Researcher: Which surface of the target does this binder cover? The target is a PrcB C-terminal domain-containing protein from Flavobacteriaceae, and the binder is an 87-residue minibinder.

Target sequence: MILIAHDEYSGISEYETMVIRDAKSLNKFYAKINRTRKPGLPVPTLDFSKEIVLVVCLGEQKGKKLLTLSSNEETENEVSVSIEMVDSDEVEKDKVQYVSYPFYIYKIPHTSKTINFEKIGW

Starting binder: MSLLERIRRERDAIRELVRQFYELYQRAKREGDSKALKFEYIYKNFKDYLEFLEEYLKNPMSEEEMREYFRNGRLAIRQAREILAEQ

Here is the predicted structure of the unmutated complex.
Amino acid sequence: MILIAHDEYSGISEYETMVIRDAKSLNKFYAKINRTRKPGLPVPTLDFSKEIVLVVCLGEQKGKKLLTLSSNEETENEVSVSIEMVDSDEVEKDKVQYVSYPFYIYKIPHTSKTINFEKIGW
Amino acid sequence: MSLLERIRRERDAIRELVRQFYELYQRAKREGDSKALKFEYIYKNFKDYLEFLEEYLKNPMSEEEMREYFRNGRLAIRQAREILAEQ
Repeated sequence: MILIAHDEYSGISEYETMVIRDAKSLNKFYAKINRTRKPGLPVPTLDFSKEIVLVVCLGEQKGKKLLTLSSNEETENEVSVSIEMVDSDEVEKDKVQYVSYPFYIYKIPHTSKTINFEKIGW
Repeated sequence: MSLLERIRRERDAIRELVRQFYELYQRAKREGDSKALKFEYIYKNFKDYLEFLEEYLKNPMSEEEMREYFRNGRLAIRQAREILAEQ
């Protein structure tokens, strides 16, 4: 599982996961996150016969969160992807919390199986 | 390093990326490679940002406003360089 891109400002206010399997859908997602960015993030080139893209938008978050994605279980028809969110406040700052809208974009080897996202501990 | 100097360095990096993606676009177009459209979009996107940086350097404005553009620009540069490395 390879991280392609991550930032704290997606322009997407709700928790949302996506499996992107073609270039048109990838372009559409990048257009969405690039709507308020200058410069926009360049869309990577992928061979979707060999790779697919997983997207996690965390929605509105308070403070910085770190995300860990792992594939845990693979059955004949499904791949389970666990989403673990860990607080990054090693050093306690003041009680003021900033608001973020994080997104994470990963690529994995191609599979036609259904991807099930599971939140772990949040 | 001052913010103005950092912006000049980013402008220079963006200018090089504009040149590199324009060359990729032209090659892809000549060869009928479907990636031509993607390279053209990247080239134009960075060209627009280059013009923005050039204007800022002529008429510097609020540092606070510029910090967000600069941070976002560094992220975009990194992603573009990864695409170049795959070519």

Modeller: Mostly a loop running from target Arg37 to Thr45, positively charged at one end and rich in proline further along, with target Asp7 and Tyr9 nearby. The binder's second and third helices lie against it. Every structure and outcome here is computed, and none is measured.

Researcher: Is binding lost with Ile42→Thr, in the binder's second helix?

Modeller: No, it is predicted to improve. Either side chain rests against target Pro42, but threonine is smaller and more polar. Binder Tyr41 now hydrogen-bonds to target Asn34 and touches target Val43, while binder Lys38 and Asn45 lose hydrogen bonds to the target backbone. Binder Arg71 also stops crowding the like-charged target Arg37. The smaller residue may let the helix settle differently. This design becomes the parent, the one that replacements are made in and compared with.

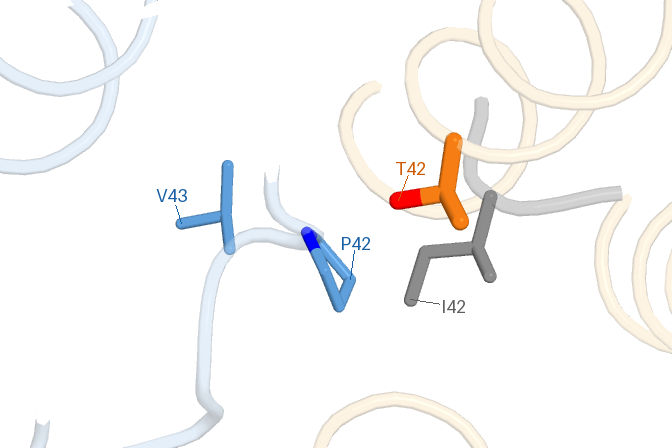
Ile42→Thr beside target Pro42 and Val43, with the old side chain gray, the new one orange and target residues blue. Each close-up shows one of several predicted models, with close polar atoms joined by dashes; the text follows the consensus of the predictions, so the two can differ.

Researcher: Rate Asn45→Leu with Tyr49→Phe, both in the second helix, as positive, negative or null for affinity.

Modeller: Strongly negative, by prediction. In the parent, binder Asn45 grazes target Asn34 and Gly40, and binder Tyr49 lies against target Lys38 and Pro39. With their polar groups gone, the binder shifts and both new side chains meet target Tyr9. Binder Phe46 and Ile83 leave the loop's prolines. Neither replacement can be blamed alone, and the parent stays.

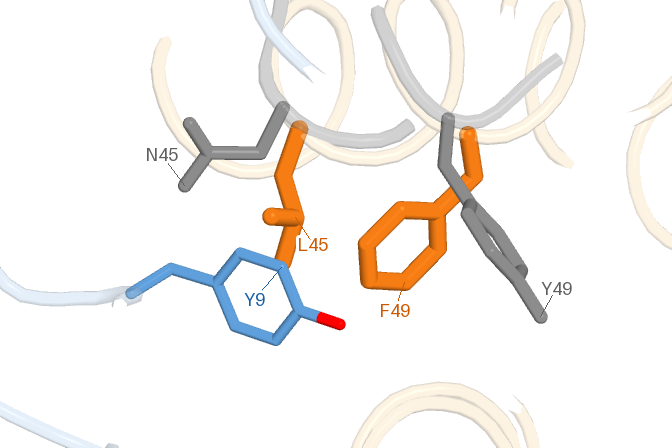
Asn45→Leu and Tyr49→Phe near target Tyr9, with the old binder laid onto the new pose.

Researcher: Does Phe21→Tyr, in the first helix, reduce binding to the target?

Modeller: No, it increases predicted binding. The phenylalanine has no steady target contact, whereas tyrosine, longer by a hydroxyl, just reaches target Pro42. Binder Ala80 also meets that proline, and binder Lys38 regains its hydrogen bond to the backbone of target Val43, although binder Arg71 is again near target Arg37. A snugger fit around the proline may explain the gain. Tyr21 is carried forward with Thr42.

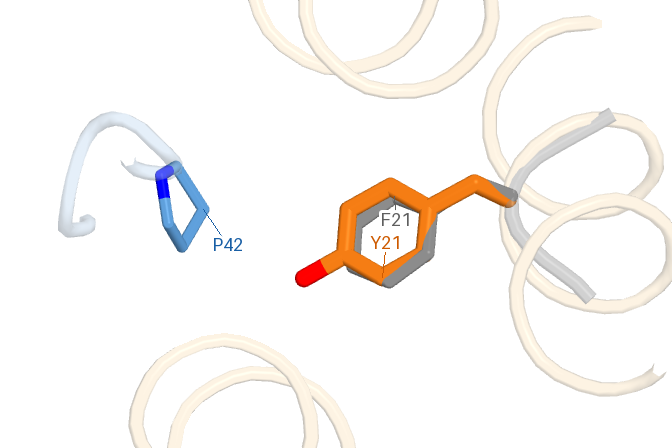
Phe21→Tyr beside target Pro42.

Researcher: Is Asn45→Glu favourable or unfavourable for binding?

Modeller: Unfavourable, as modelled. The asparagine sits against target Gly40, and glutamate hydrogen-bonds to that residue's backbone. Binder Gln79 gains a bond to the backbone of target Ile4, while binder Lys38 moves its backbone bond from target Val43 to Pro44 and loses packing against target Thr45. The new bonds may not repay the cost of partly burying a charge. Asn45 stays.

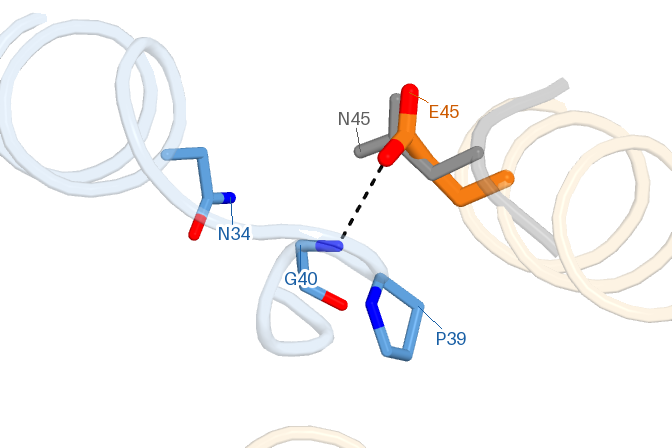
Asn45→Glu with target Asn34, Pro39 and Gly40.

Researcher: Is binding lost with Lys38→Arg, in the binder's second helix?

Modeller: No, it is expected to be preserved. The lysine touches and hydrogen-bonds to target Val43 and Thr45. Arginine still touches both, reaches target Ala23, and bonds instead to the backbone of target Pro44 and Leu46. Binder Lys35 and Phe39 gain contact with target Thr45, and binder Tyr41 with target Ala31. The wider contact brings no clear advantage, so the parent keeps lysine.

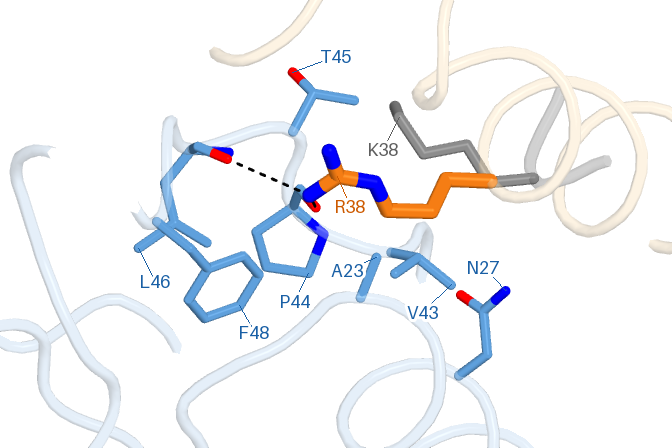
Lys38→Arg among target residues including Ala23, Val43, Pro44, Thr45 and Leu46.

Researcher: How would you rate Tyr56→Gln in the second helix together with Glu86→Leu in the third?

Modeller: Most likely positive for affinity, according to the prediction. Neither position touches the target steadily before or after, so the contacts do not explain the gain, and neither replacement can take the credit alone. Both enter the parent.

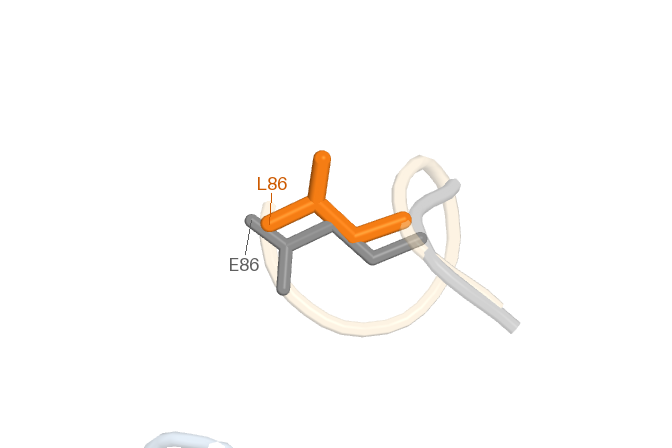
Glu86→Leu, with no target residue close enough to be drawn.

Researcher: Does Ile83→Ala, in the third helix, reduce binding?

Modeller: Yes, it reduces computed binding. Isoleucine covers target Pro42 and Pro44, and alanine holds neither, which suggests that those rings need a larger nonpolar partner here. A salt bridge that the parent makes between binder Asp48 and target Lys38 also disappears. Ile83 stays.

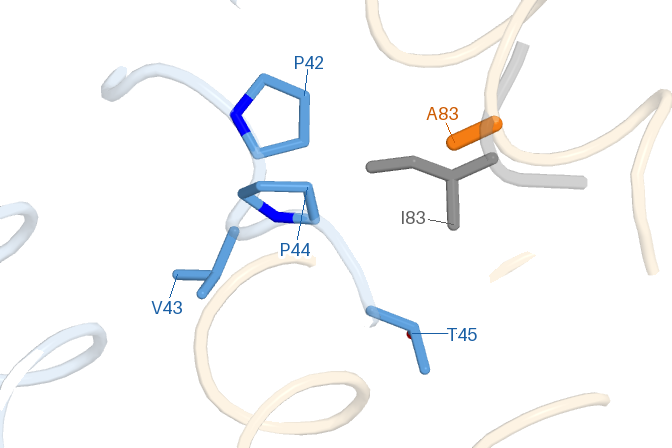
Ile83→Ala with target Pro42, Val43, Pro44 and Thr45.

Researcher: State whether Gln87→His, at the binder's C-terminus, is favourable or unfavourable.

Modeller: Neither; the prediction looks neutral. Glutamine only brushes target Thr45, and the histidine ring sits more fully against it. A chain end is often mobile, which may be why that contact adds little. The replacement is not kept.

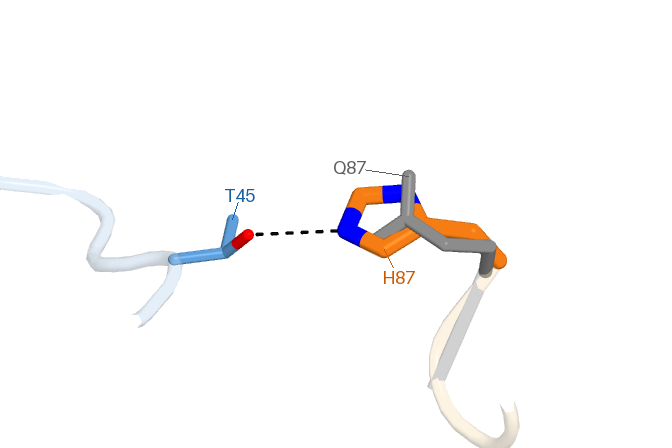
Gln87→His beside target Thr45.

Researcher: Is binding lost with Ala76→Asn, in the third helix?

Modeller: Yes, predicted binding declines sharply. The alanine's methyl group lightly touches target Pro39, Gly40, Leu41 and Pro42. With asparagine the binder has no reliable placement, so new contacts cannot be described. A larger, polar group probably does not fit so close to the loop. The parent stands.

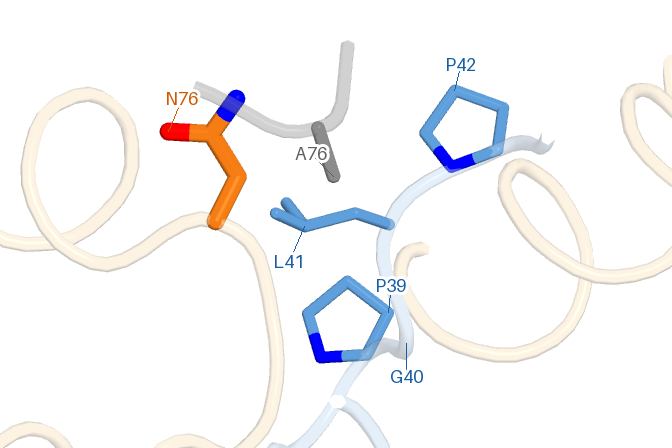
Ala76→Asn laid onto the parent's pose, with target Pro39 through Pro42.

Researcher: Rate Phe46→Leu, in the second helix, for affinity.

Modeller: Negative, the prediction suggests. The phenylalanine lies against target Pro39, while leucine finds no lasting contact. Binder Ala76 closes in on that proline, but binder Asn45 leaves target Gly40, and binder Asn72 loses its hydrogen bonds to the backbone of target Lys38 and Pro39. Aromatic faces pair well with proline rings, so being hydrophobic may not be enough here. Phe46 stays.

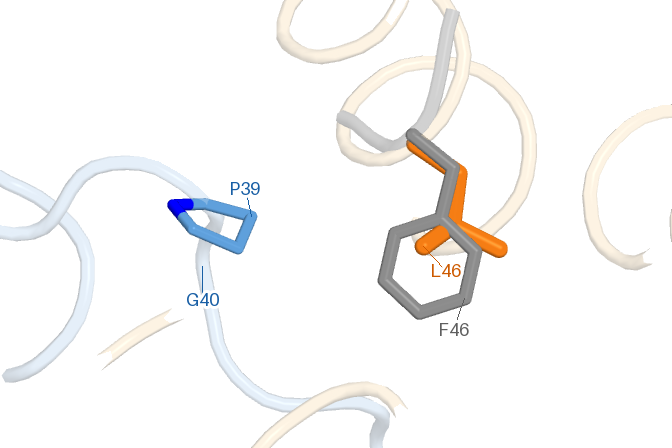
Phe46→Leu with target Pro39 and Gly40.

Researcher: Does Ala76→Met reduce binding to the target?

Modeller: Yes, the modelled reduction is large. Alanine sits just against the loop from target Pro39 to Pro42, and the methionine design cannot be placed with confidence. Methionine is nonpolar and flexible, so size looks a likelier problem than polarity. The parent keeps alanine.

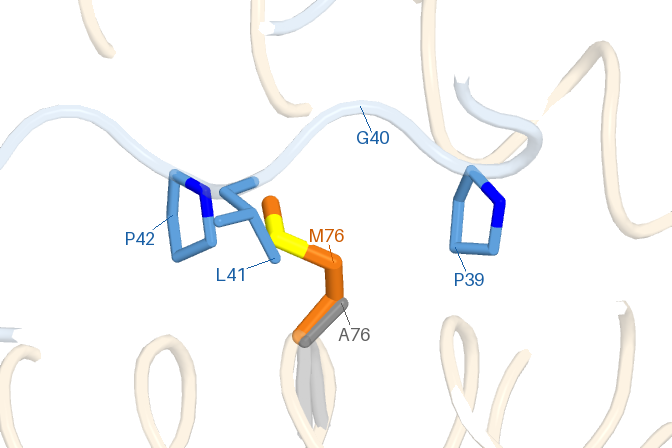
Ala76→Met laid onto the parent's pose, with target Pro39 through Pro42.

Researcher: Is Asp48→Gly, in the second helix, favourable or unfavourable?

Modeller: Very unfavourable, by prediction. The aspartate pairs with the positive charge of target Lys38, and with glycine no dependable complex emerges. Glycine removes the charge and also tends to destabilise helices, so either effect could contribute. It is not carried forward.

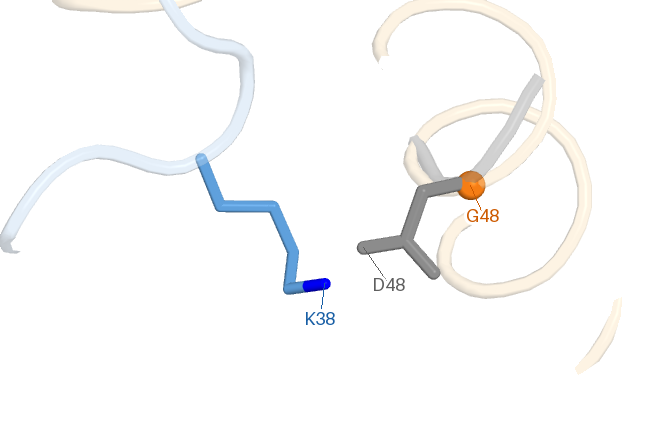
Asp48→Gly laid onto the parent's pose, beside target Lys38.

Researcher: Is binding lost with Tyr49→Val?

Modeller: Yes, it is expected to fall steeply. Tyrosine spreads its ring over target Lys38 and Pro39, whereas the valine design's position on the target is uncertain. A short, branched side chain probably cannot span those residues, and it is not a good helix former. Tyr49 stays.

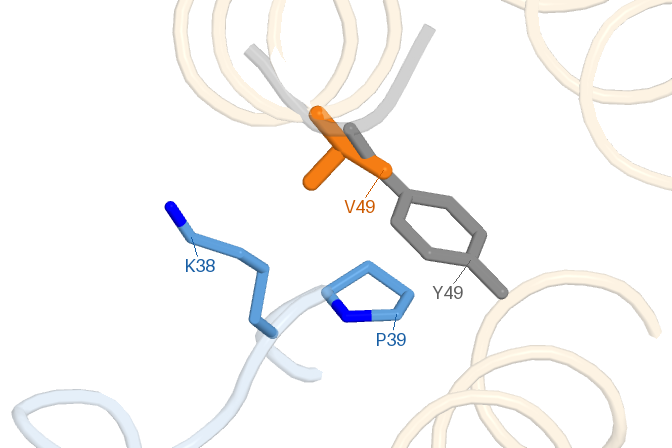
Tyr49→Val with target Lys38 and Pro39.

Researcher: Is Ala76→Leu positive, negative or null for affinity?

Modeller: Strongly negative, as computed. Alanine's light contact with target Pro39 through Pro42 gives way to a complex too uncertain to interpret. Leucine suits helices well yet fares like asparagine and methionine, which again points to a lack of room. The parent is unchanged.

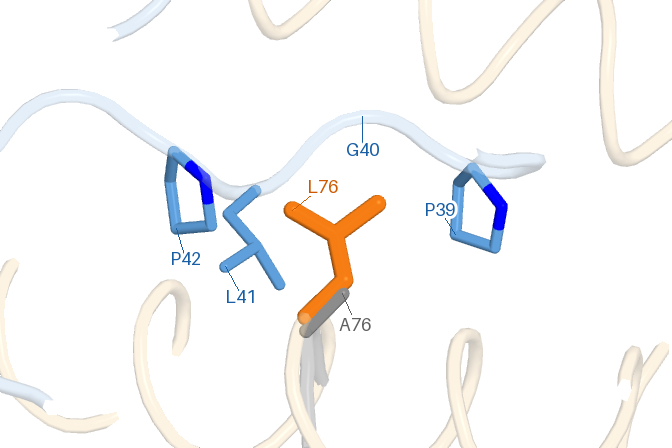
Ala76→Leu laid onto the parent's pose, with target Pro39 through Pro42.

Researcher: Does Lys38→Leu in the binder reduce binding?

Modeller: No, predicted binding holds. Leucine gives up the lysine's hydrogen bonds but still touches target Val43 and Thr45, and adds target Ala23 and Leu26. Binder Leu37 gains contact with target Ala23 and a backbone hydrogen bond to target Asn27, and binder Phe39 meets target Thr45. Against that, binder Asn45 and Phe46 lose their packing on the loop, and binder Arg71 its salt bridge to target Asp7. These changes seem to cancel, and lysine stays.

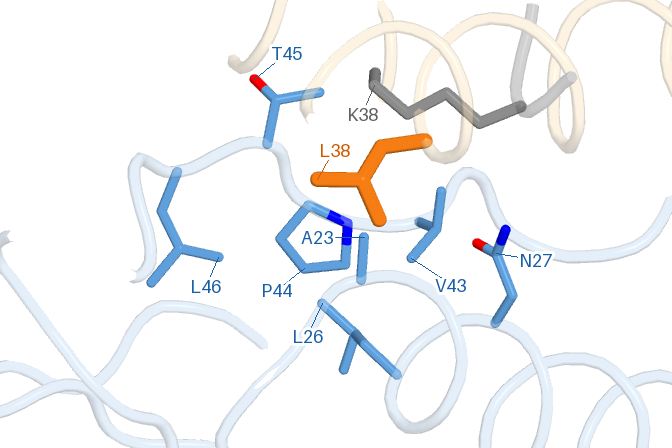
Lys38→Leu among target residues including Ala23, Leu26, Asn27, Val43 and Thr45.

Researcher: State whether Asp48→Trp is favourable or unfavourable for binding.

Modeller: Highly unfavourable, as modelled. A bulky, neutral ring cannot reproduce the salt bridge to target Lys38, and no trustworthy pose results. Tryptophan can lie along a lysine in other settings, but that apparently offers no substitute here. Asp48 stays.

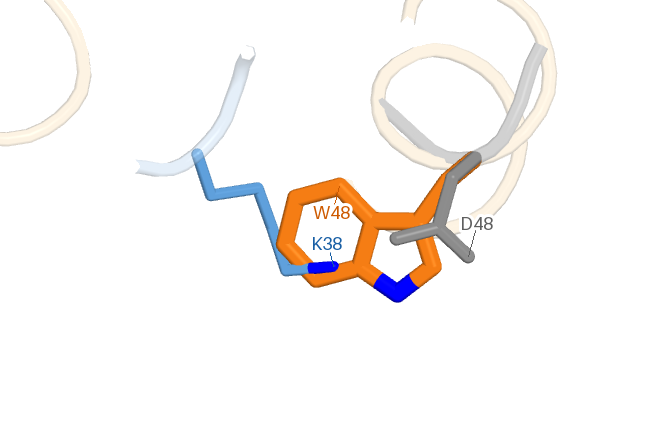
Asp48→Trp laid onto the parent's pose, beside target Lys38.

Researcher: Is binding lost with Asn72→Phe and Gln79→Lys, both in the third helix?

Modeller: No, it is preserved in the prediction. Binder Asn72 hydrogen-bonds to target Arg37 and the backbone of target Lys38 and Pro39; phenylalanine instead presses against target Tyr9, Arg37 and Lys38. The new lysine keeps the glutamine's contact with target Pro42, touches target Ala5 and bonds to the backbone of target Ile4. Binder Asn45 leaves target Gly40, and binder Arg71 moves away from target Arg37. One replacement might be offsetting the other, and neither is kept.

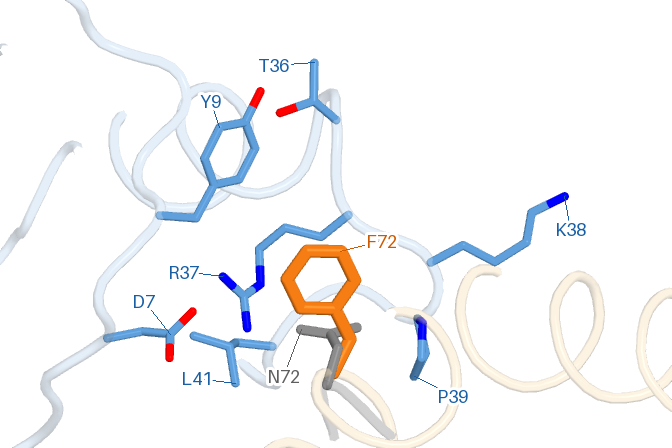
Asn72→Phe among target residues including Tyr9, Arg37, Lys38 and Pro39.

Researcher: Rate Arg71→Phe, also in the third helix, for affinity.

Modeller: Negative, by prediction. The arginine forms a salt bridge with target Asp7, though it sits near the positive target Arg37. Phenylalanine removes that repulsion but only skims the aspartate. Binder Asn72 also loses its bonds to the loop backbone, and binder Asn45 its contact with target Gly40. The arginine appears to be worth more than its repulsion costs, and it stays.

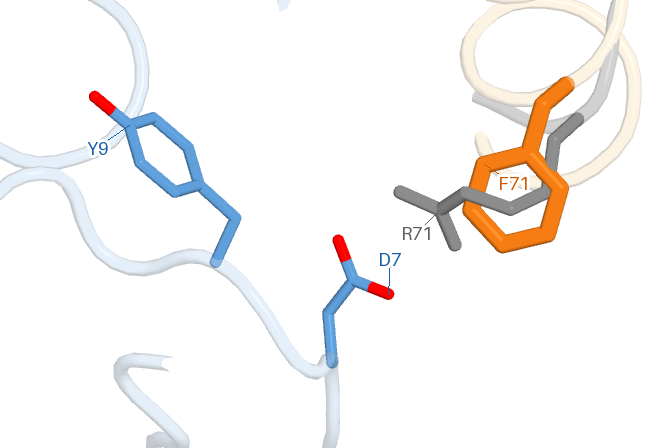
Arg71→Phe with target Asp7 and Tyr9.

Researcher: Does Asp48→Ser reduce binding to the target?

Modeller: Yes, it greatly reduces expected binding. Serine is polar but short and uncharged, so it cannot form the salt bridge to target Lys38, and the binder finds no convincing placement. Since glycine, tryptophan and serine differ so much yet fare alike, the missing charge is the likeliest shared cause. The parent keeps aspartate.

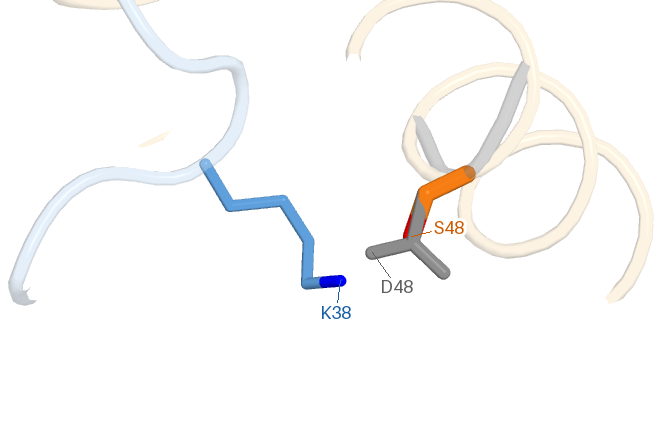
Asp48→Ser laid onto the parent's pose, beside target Lys38.

Researcher: Which design ranks best overall?

Modeller: The one carrying Phe21→Tyr, Ile42→Thr, Tyr56→Gln and Glu86→Leu. Its predicted binding is far better than the starting binder's, and its interface is modelled with confidence.

Its sequence: MSLLERIRRERDAIRELVRQYYELYQRAKREGDSKALKFEYTYKNFKDYLEFLEEQLKNPMSEEEMREYFRNGRLAIRQAREILALQ

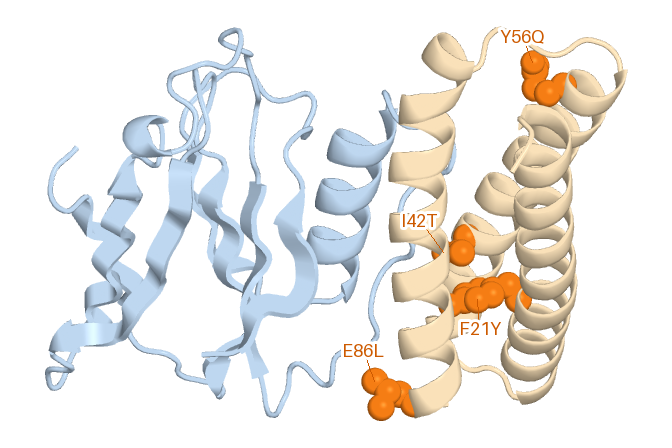
The whole final complex, with the target pale blue, the binder pale orange and the side chains that differ from the start as orange spheres.

Researcher: What does this target want from a binder?

Modeller: The predictions favour a close fit around the loop's prolines. Target Pro39 suits the aromatic rings of binder Phe46 and Tyr49, and target Pro42 and Pro44 suit the nonpolar bulk of binder Ile83. Beside target Pro42, threonine is preferred to isoleucine at binder position 42, and tyrosine to phenylalanine at 21. Binder position 76 appears to need something as small as alanine.

They also favour opposite charges, above all binder Asp48 facing target Lys38, and then binder Arg71 facing target Asp7. Binder Gln56 and Leu86 help as a pair, for no evident reason. Binder position 38 accepts lysine, arginine or leucine, and positions 72 and 79 tolerate a joint change to phenylalanine and lysine.

On the binder, the predictions argue against enlarging Ala76, removing the charge at 48 or 71, shrinking the side chains at 46, 49 or 83, placing glutamate at 45, or combining Leu45 with Phe49.